A nanobody against a Xanthomonadales spore coat protein

A protein surface built largely of beta strands poses an awkward chemical problem. Its exposed backbone and polar side chains are already satisfied by water, so a binder must make up for the hydrogen bonds it displaces while covering what nonpolar surface it can find. The target here, a spore coat protein from Xanthomonadales, presented such a site. All structures and binding effects described below came from computation, not measurement.

Target sequence: MFQKKVALAVALMSLSGFAMGAPGATASSSFQVKLTISKACSVSTSGLLDLGTVSADSTNDVTQNASNINVKCSKTTAYKIGLKPGSNSANGTGTMAGSSGNTDTVSYALYQDAANSSPWGNTAGTNTKDAVGNGTTQNYTVYGKVLGTSLNVTPDVYTDTVAVTVTY

Starting nanobody: QLQLVESGGGLVQAGGSLRLSCTASGSAHLMGWFRQGPGKEREFVASINLTDGSTYYVDSVKGRFTISRDNAKNTLYLQMNSLKSEDTAVYYCAAGRDLDTGAFDHWGKGTRVTVSS

Backbone model:
Amino acid sequence: MFQKKVALAVALMSLSGFAMGAPGATASSSFQVKLTISKACSVSTSGLLDLGTVSADSTNDVTQNASNINVKCSKTTAYKIGLKPGSNSANGTGTMAGSSGNTDTVSYALYQDAANSSPWGNTAGTNTKDAVGNGTTQNYTVYGKVLGTSLNVTPDVYTDTVAVTVTY
Amino acid sequence: QLQLVESGGGLVQAGGSLRLSCTASGSAHLMGWFRQGPGKEREFVASINLTDGSTYYVDSVKGRFTISRDNAKNTLYLQMNSLKSEDTAVYYCAAGRDLDTGAFDHWGKGTRVTVSS
Repeated sequence: MFQKKVALAVALMSLSGFAMGAPGATASSSFQVKLTISKACSVSTSGLLDLGTVSADSTNDVTQNASNINVKCSKTTAYKIGLKPGSNSANGTGTMAGSSGNTDTVSYALYQDAANSSPWGNTAGTNTKDAVGNGTTQNYTVYGKVLGTSLNVTPDVYTDTVAVTVTY
Repeated sequence: QLQLVESGGGLVQAGGSLRLSCTASGSAHLMGWFRQGPGKEREFVASINLTDGSTYYVDSVKGRFTISRDNAKNTLYLQMNSLKSEDTAVYYCAAGRDLDTGAFDHWGKGTRVTVSS
């Protein structure tokens, strides 16, 4: 397509007569510079959730927290944080095992909040923690609970390993 | 406890527009919209950082949806234009009050949006 002429319209006029010459001709072209940056997330943990030491004859619930989950996701990246105990449970509950030869276990629950009202599990859209990355490290606190009715077990050190998964 | 109440959902024809509202009973540093379509997981739609005004959108709604808020009314909006059938979902207002996280810890009950073809 074309031409022109003119047309000036331009051209046309009725404005006053000018008197200046036109600028010289210019030819131009362009090329694209391209960079693609993709989403990225990383997750790490710092320390443990230590529920402490309690007497086997205690009937009080045990609650503790740890700010031990660190997530860094690229700006604007929506993500979900899921917790999966060694039992492979998706609902935020697990069992801790004692030393070799001890067949007792201690059940526990993980929560998103200090009030222990929102379970922290691994079912996306239900009990994961939904968040948005900002390009910096975001720190999350895990809340744990053992019921006082679960404490009548062989005196031992009870542990479980919780997998932390970030989905984005 | 922060409470979030959504309104503005309904039935709309494809290509149409709808505006969702969410009234908050208190302050937050982060507010946003999520949606859950039939048989799907809840997904992020858009957020606004209430400290600096920056906004974020999932790619599928970028250019079609606009998140905004009215400070005087403590109300969050989602303007949805050029609606498609895949936008059919329950839309949830969400808020974060913990300055050290990106988490949405407070949720509304949701408002249903149905886009007919």

At the start, binder residues 101 to 105, in the third hypervariable loop, lay against target residues Lys129 to Val132 and Tyr140. From the binder's framework, Phe34, Arg42 and Trp107 met the target's Asp130, while Phe44 and Tyr56 reached the target patch of Thr76, Ala78 and Val132. Each mutant was made from, and compared with, the best design up to that point, called the parent sequence.

With asparagine in place of the binder's Asp100, predicted recognition of the target was far better. Both residues only grazed the target's Gln138 and Asn139, and the binder's Arg42 lost a backbone hydrogen bond to target Lys80, so the contacts did not explain the gain. Asparagine keeps aspartate's shape without its charge, which may have lowered the cost of shedding water. This mutant became the parent sequence.

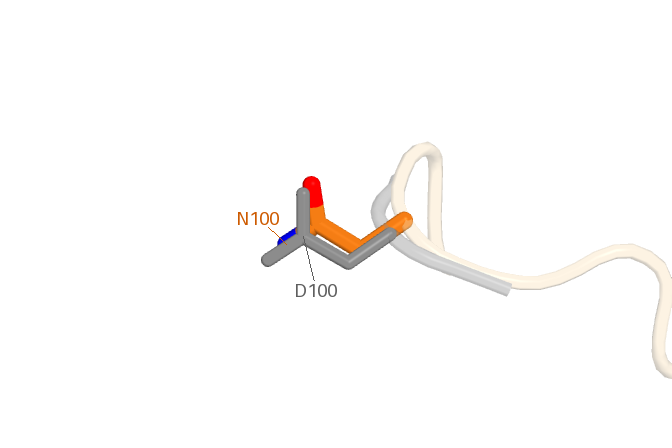
Asparagine in place of Asp100, with the old side chain gray and the new one orange; target residues, blue in the close-ups, were too distant to draw here. These views use one predicted model apiece and draw its polar contacts as dashes; the description keeps to bonds found in a majority of the models.

The mutant with phenylalanine in place of Asp105 was predicted to be a far weaker binder than the parent sequence. Aspartate had formed a salt bridge with the target's Lys129, and the mutant could not be placed reliably on the target. A neutral ring cannot supply that countercharge, a likely reason for the loss. Asp105 stayed.

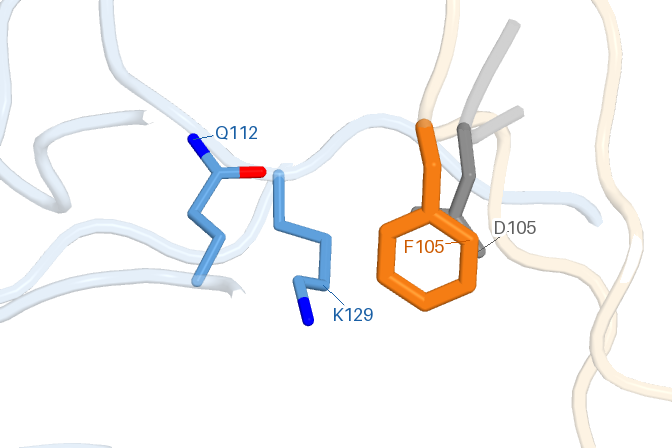
Phenylalanine in place of Asp105, with target Gln112 and Lys129.

The computed effect of histidine in place of Asn100 was a large reduction in binding. Asparagine had only skimmed target Gln138 and Asn139, and the mutant had no dependable bound structure, so contacts offered little explanation. The larger ring may have disturbed the loop. Asn100 was kept.

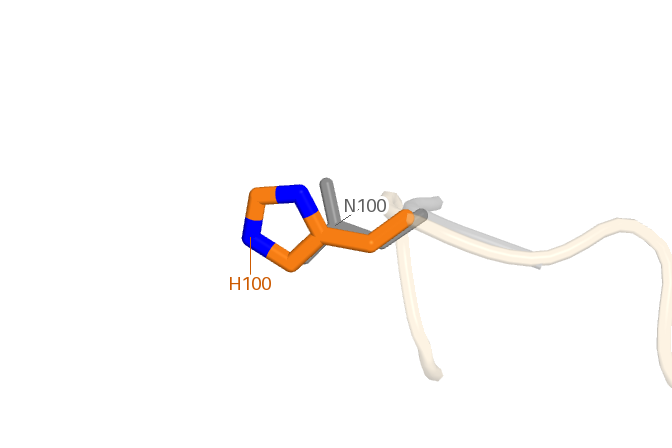
Histidine in place of Asn100, with no target residue near enough to draw.

With tryptophan in place of Tyr56 and leucine in place of Gly102, modelled recognition was far poorer, and neither was retained. In the parent sequence, Tyr56 hydrogen-bonded to target Lys39 and rested on target Thr76. Gly102 paired its backbone with that of target Val132 and also hydrogen-bonded to target Tyr140. The mutant's placement was uncertain. Leucine might have crowded this close approach, but the mutations' effects could not be separated.

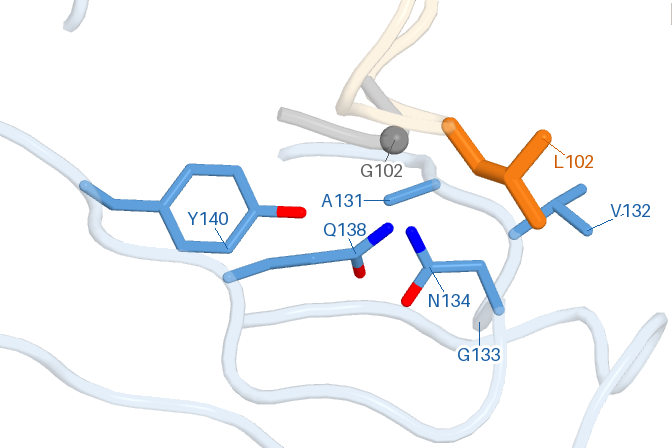
Leucine in place of Gly102, overlaid on the parent's pose, with target residues including Ala131, Val132 and Tyr140.

Lysine in place of Thr101 gave what was expected to be a much weaker binder, and it was dropped. Threonine had lain against the ring of target Tyr140, whereas the mutant had no clear binding position. A short, branched side chain probably suited that spot better than a long, charged one, particularly near the target's own Lys129.

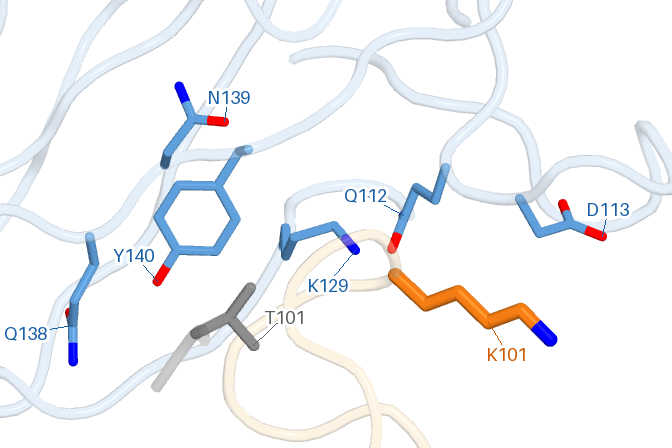
Lysine in place of Thr101, overlaid on the parent's pose, with target residues including Lys129 and Tyr140.

The effect of phenylalanine in place of Leu30 was a steep fall in predicted binding. Leucine had brushed target Val132, while phenylalanine made no lasting contact, which left the size of the loss unexplained. The binder's Arg42 regained its hydrogen bond to target Lys80, a reminder that an added bond need not mean a better design. Leu30 stayed.

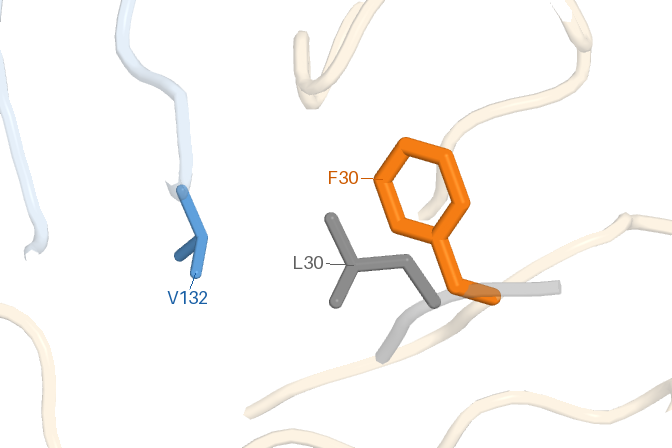
Phenylalanine in place of Leu30, with target Val132.

With leucine in place of Tyr56, computed recognition was better. Tyrosine's hydrogen bond to target Lys39 disappeared, but leucine kept the contact with target Thr76 and extended it to Ala78 and Val132. All these target side chains carry methyl groups, and covering them plausibly outweighed a hydrogen bond that water could replace. The mutation joined the parent sequence.

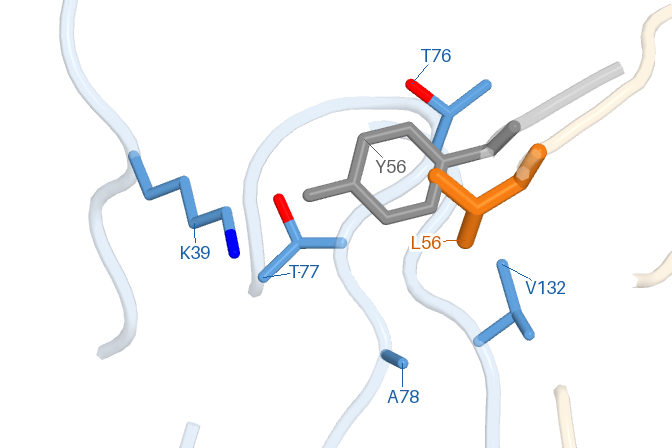
Leucine in place of Tyr56, with target Lys39, Thr76, Thr77, Ala78 and Val132.

The mutant with leucine in place of Ser54 and serine in place of Leu99 was predicted to be a stronger binder. Ser54 had scarcely reached target Thr76, and leucine settled against it, while neither residue at binder position 99 held a consistent target contact. Added nonpolar contact was a reasonable explanation, although neither mutation was tested alone. Both were carried forward.

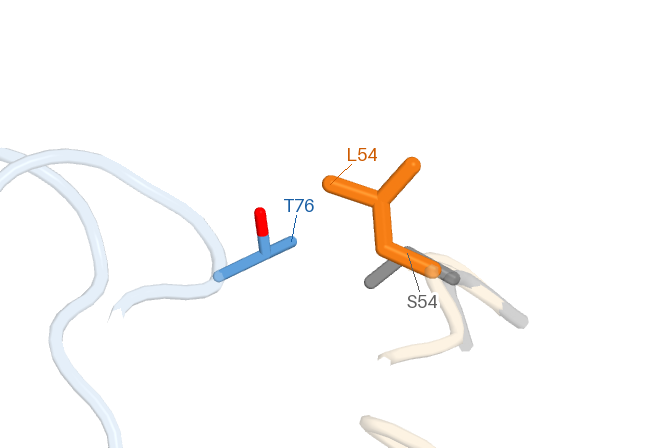
Leucine in place of Ser54, with target Thr76.

The modelled effect of valine in place of Ala103 was a large loss of binding. Alanine had nestled against target Lys129, and the mutant yielded no trustworthy complex. Binder position 103 sat between residues whose backbones bonded to the target, so the extra bulk may have upset that pairing. Ala103 was retained.

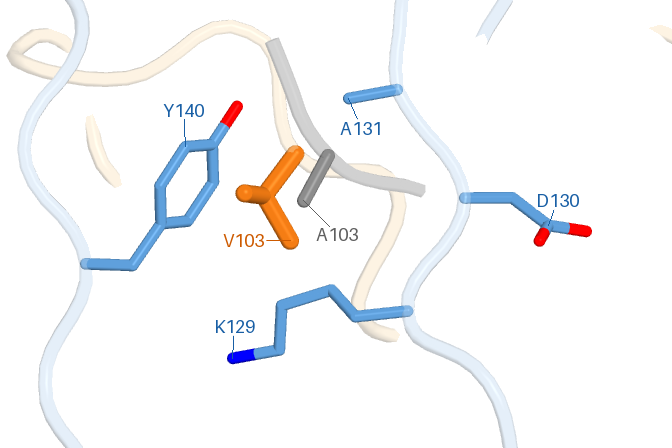
Valine in place of Ala103, with target Lys129, Asp130, Ala131 and Tyr140.

With threonine in place of Gly102 and aspartate in place of Ala103, predicted recognition was much poorer, and the parent sequence stood. The old contacts with target Val132, Tyr140 and Lys129 gave way to an uncertain arrangement. Aspartate might seem a natural partner for target Lys129, but target Asp130 was also near. Repulsion, crowding by threonine, or both could have contributed.

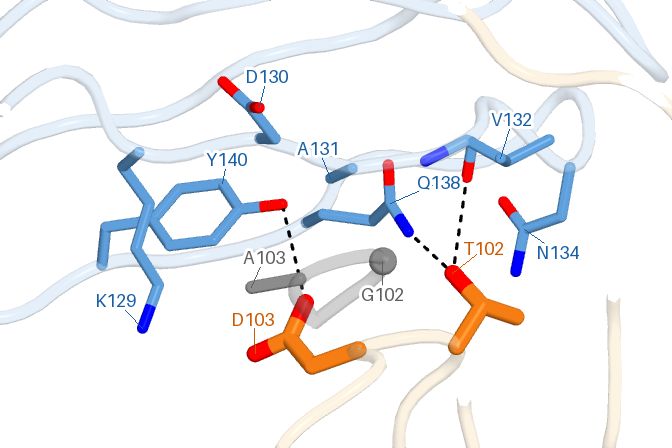
Threonine in place of Gly102 and aspartate in place of Ala103, with target residues including Lys129, Asp130, Val132 and Tyr140.

The mutant with tyrosine in place of Gly102 and tryptophan in place of Phe104 was computed to be a far weaker binder and was set aside. Phe104 had continued the backbone pairing begun by Gly102, bonding to target Asp130 while covering that residue, Ala131 and Val132. No reliable binding mode emerged, and either enlarged side chain might have been responsible.

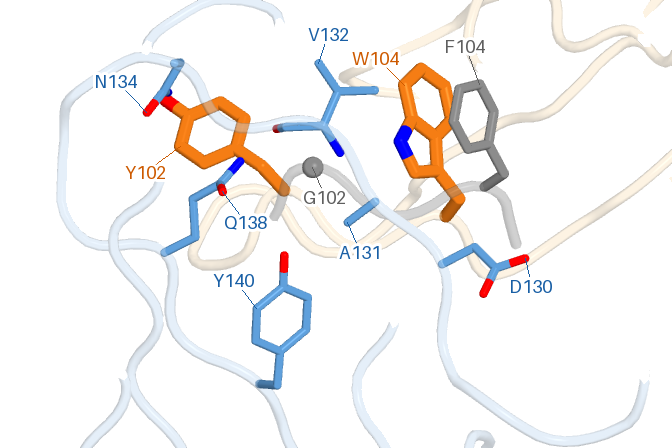
Tyrosine in place of Gly102 and tryptophan in place of Phe104, with target residues including Asp130, Ala131, Val132 and Tyr140.

The effect of alanine in place of Gly102 was a large reduction in predicted binding, so glycine stayed. One added methyl group was enough to put the complex in doubt, along with the hydrogen bonds to target Val132 and Tyr140. This suggested that the position either had no room for a side chain or needed backbone angles that only glycine adopts easily.

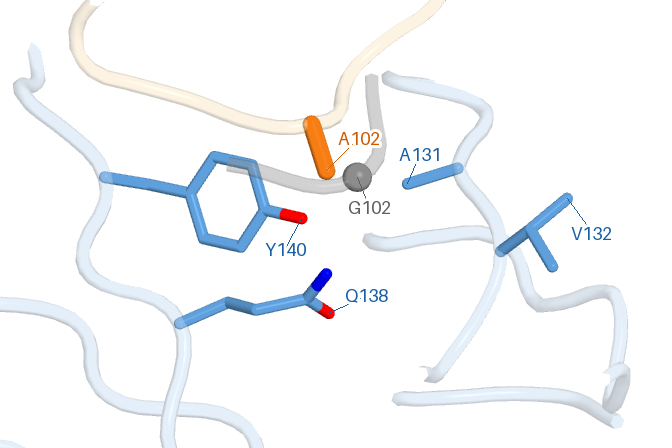
Alanine in place of Gly102, with target Ala131, Val132, Gln138 and Tyr140.

With leucine in place of Thr101 and arginine in place of Phe104, recognition was expected to be far poorer, and neither was kept. Threonine had touched target Tyr140 and phenylalanine had covered target Asp130 to Val132, but the new contacts could not be assigned. Leucine may have fitted badly, or arginine's charge may have been unwelcome over the nonpolar part of that strand.

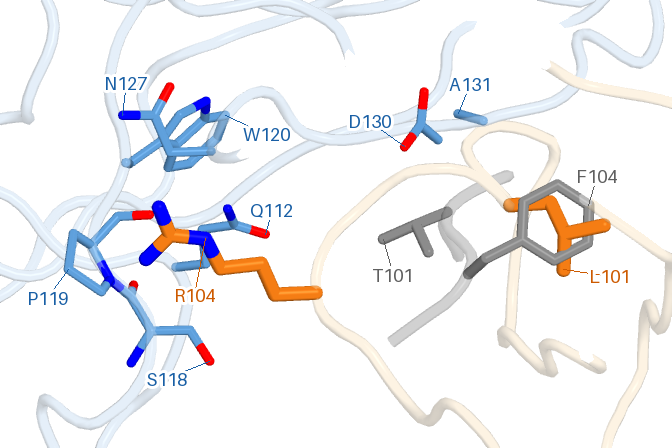
Leucine in place of Thr101 and arginine in place of Phe104, overlaid on the parent's pose, with target residues including Trp120, Asp130 and Ala131.

Phenylalanine in place of Asn100 made a far weaker predicted binder than the parent sequence, which was unchanged. By this stage Asn100 shared a main-chain hydrogen bond with target Asn139, whereas the mutant had no well-defined position. As with histidine, a bulky ring may have distorted the loop.

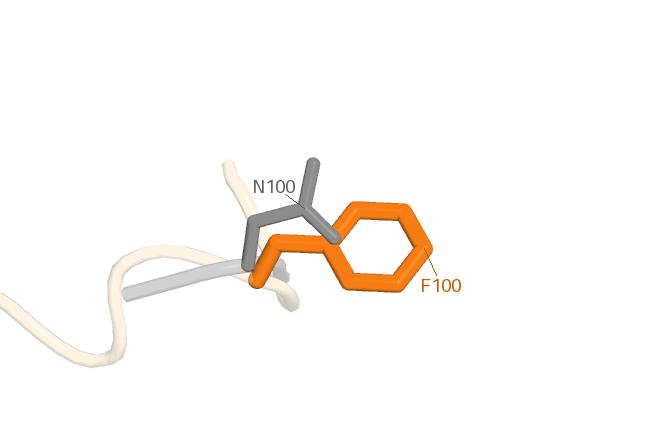
Phenylalanine in place of Asn100, overlaid on the parent's pose, with no target residue near enough to draw.

The computed effect of glutamate in place of Gly102 was a severe drop in binding, and glycine was retained. The backbone bonds to target Val132 and Tyr140 could no longer be modelled with confidence. Since neutral alanine had also fared badly, simply having a side chain was probably enough, whatever its charge.

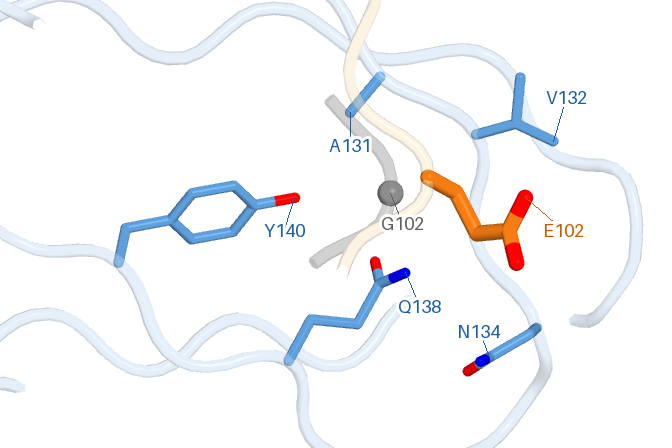
Glutamate in place of Gly102, with target Ala131, Val132, Asn134, Gln138 and Tyr140.

The best design of the series carried Leu54, Leu56, Ser99 and Asn100. It had a confidently modelled interface and was predicted to bind far better than the starting nanobody.

Its sequence: QLQLVESGGGLVQAGGSLRLSCTASGSAHLMGWFRQGPGKEREFVASINLTDGLTLYVDSVKGRFTISRDNAKNTLYLQMNSLKSEDTAVYYCAAGRDSNTGAFDHWGKGTRVTVSS

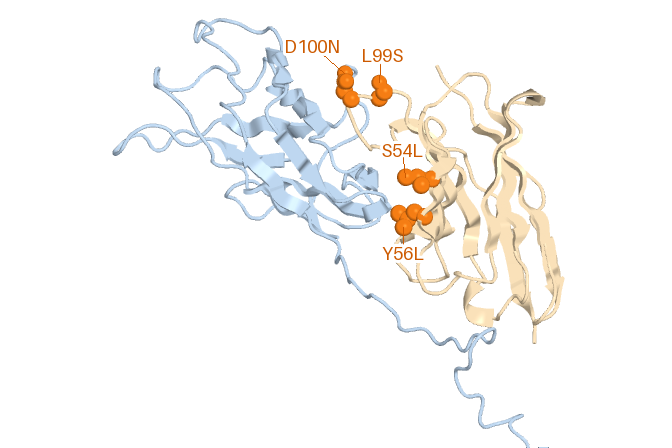
The whole final complex, with the target pale blue, the binder pale orange and the side chains that differed from the start as orange spheres.

The predictions favored a binder whose loop paired backbone to backbone with the target, through binder positions 100, 102 and 104 against target Asn139, Val132 and Asp130, respectively. Within that loop they favored small, neutral asparagine at 100, threonine at 101 against target Tyr140, glycine at 102, and alanine at 103 and aspartate at 105 beside target Lys129. The binder's Phe104 covered the target strand, although it was never mutated alone. Its Phe34, Glu41, Arg42 and Phe44 also made contacts, including a salt bridge from Arg42 to target Asp130, but went untested.

Over the target's Thr76, Ala78 and Val132, the predictions favored aliphatic side chains, with leucine at binder position 56 and possibly at 54. On the binder, they disfavored a negative charge or a ring at 100, lysine at 101, every side chain tried at 102, added bulk at 103, and phenylalanine in place of either Leu30 or the acid at 105.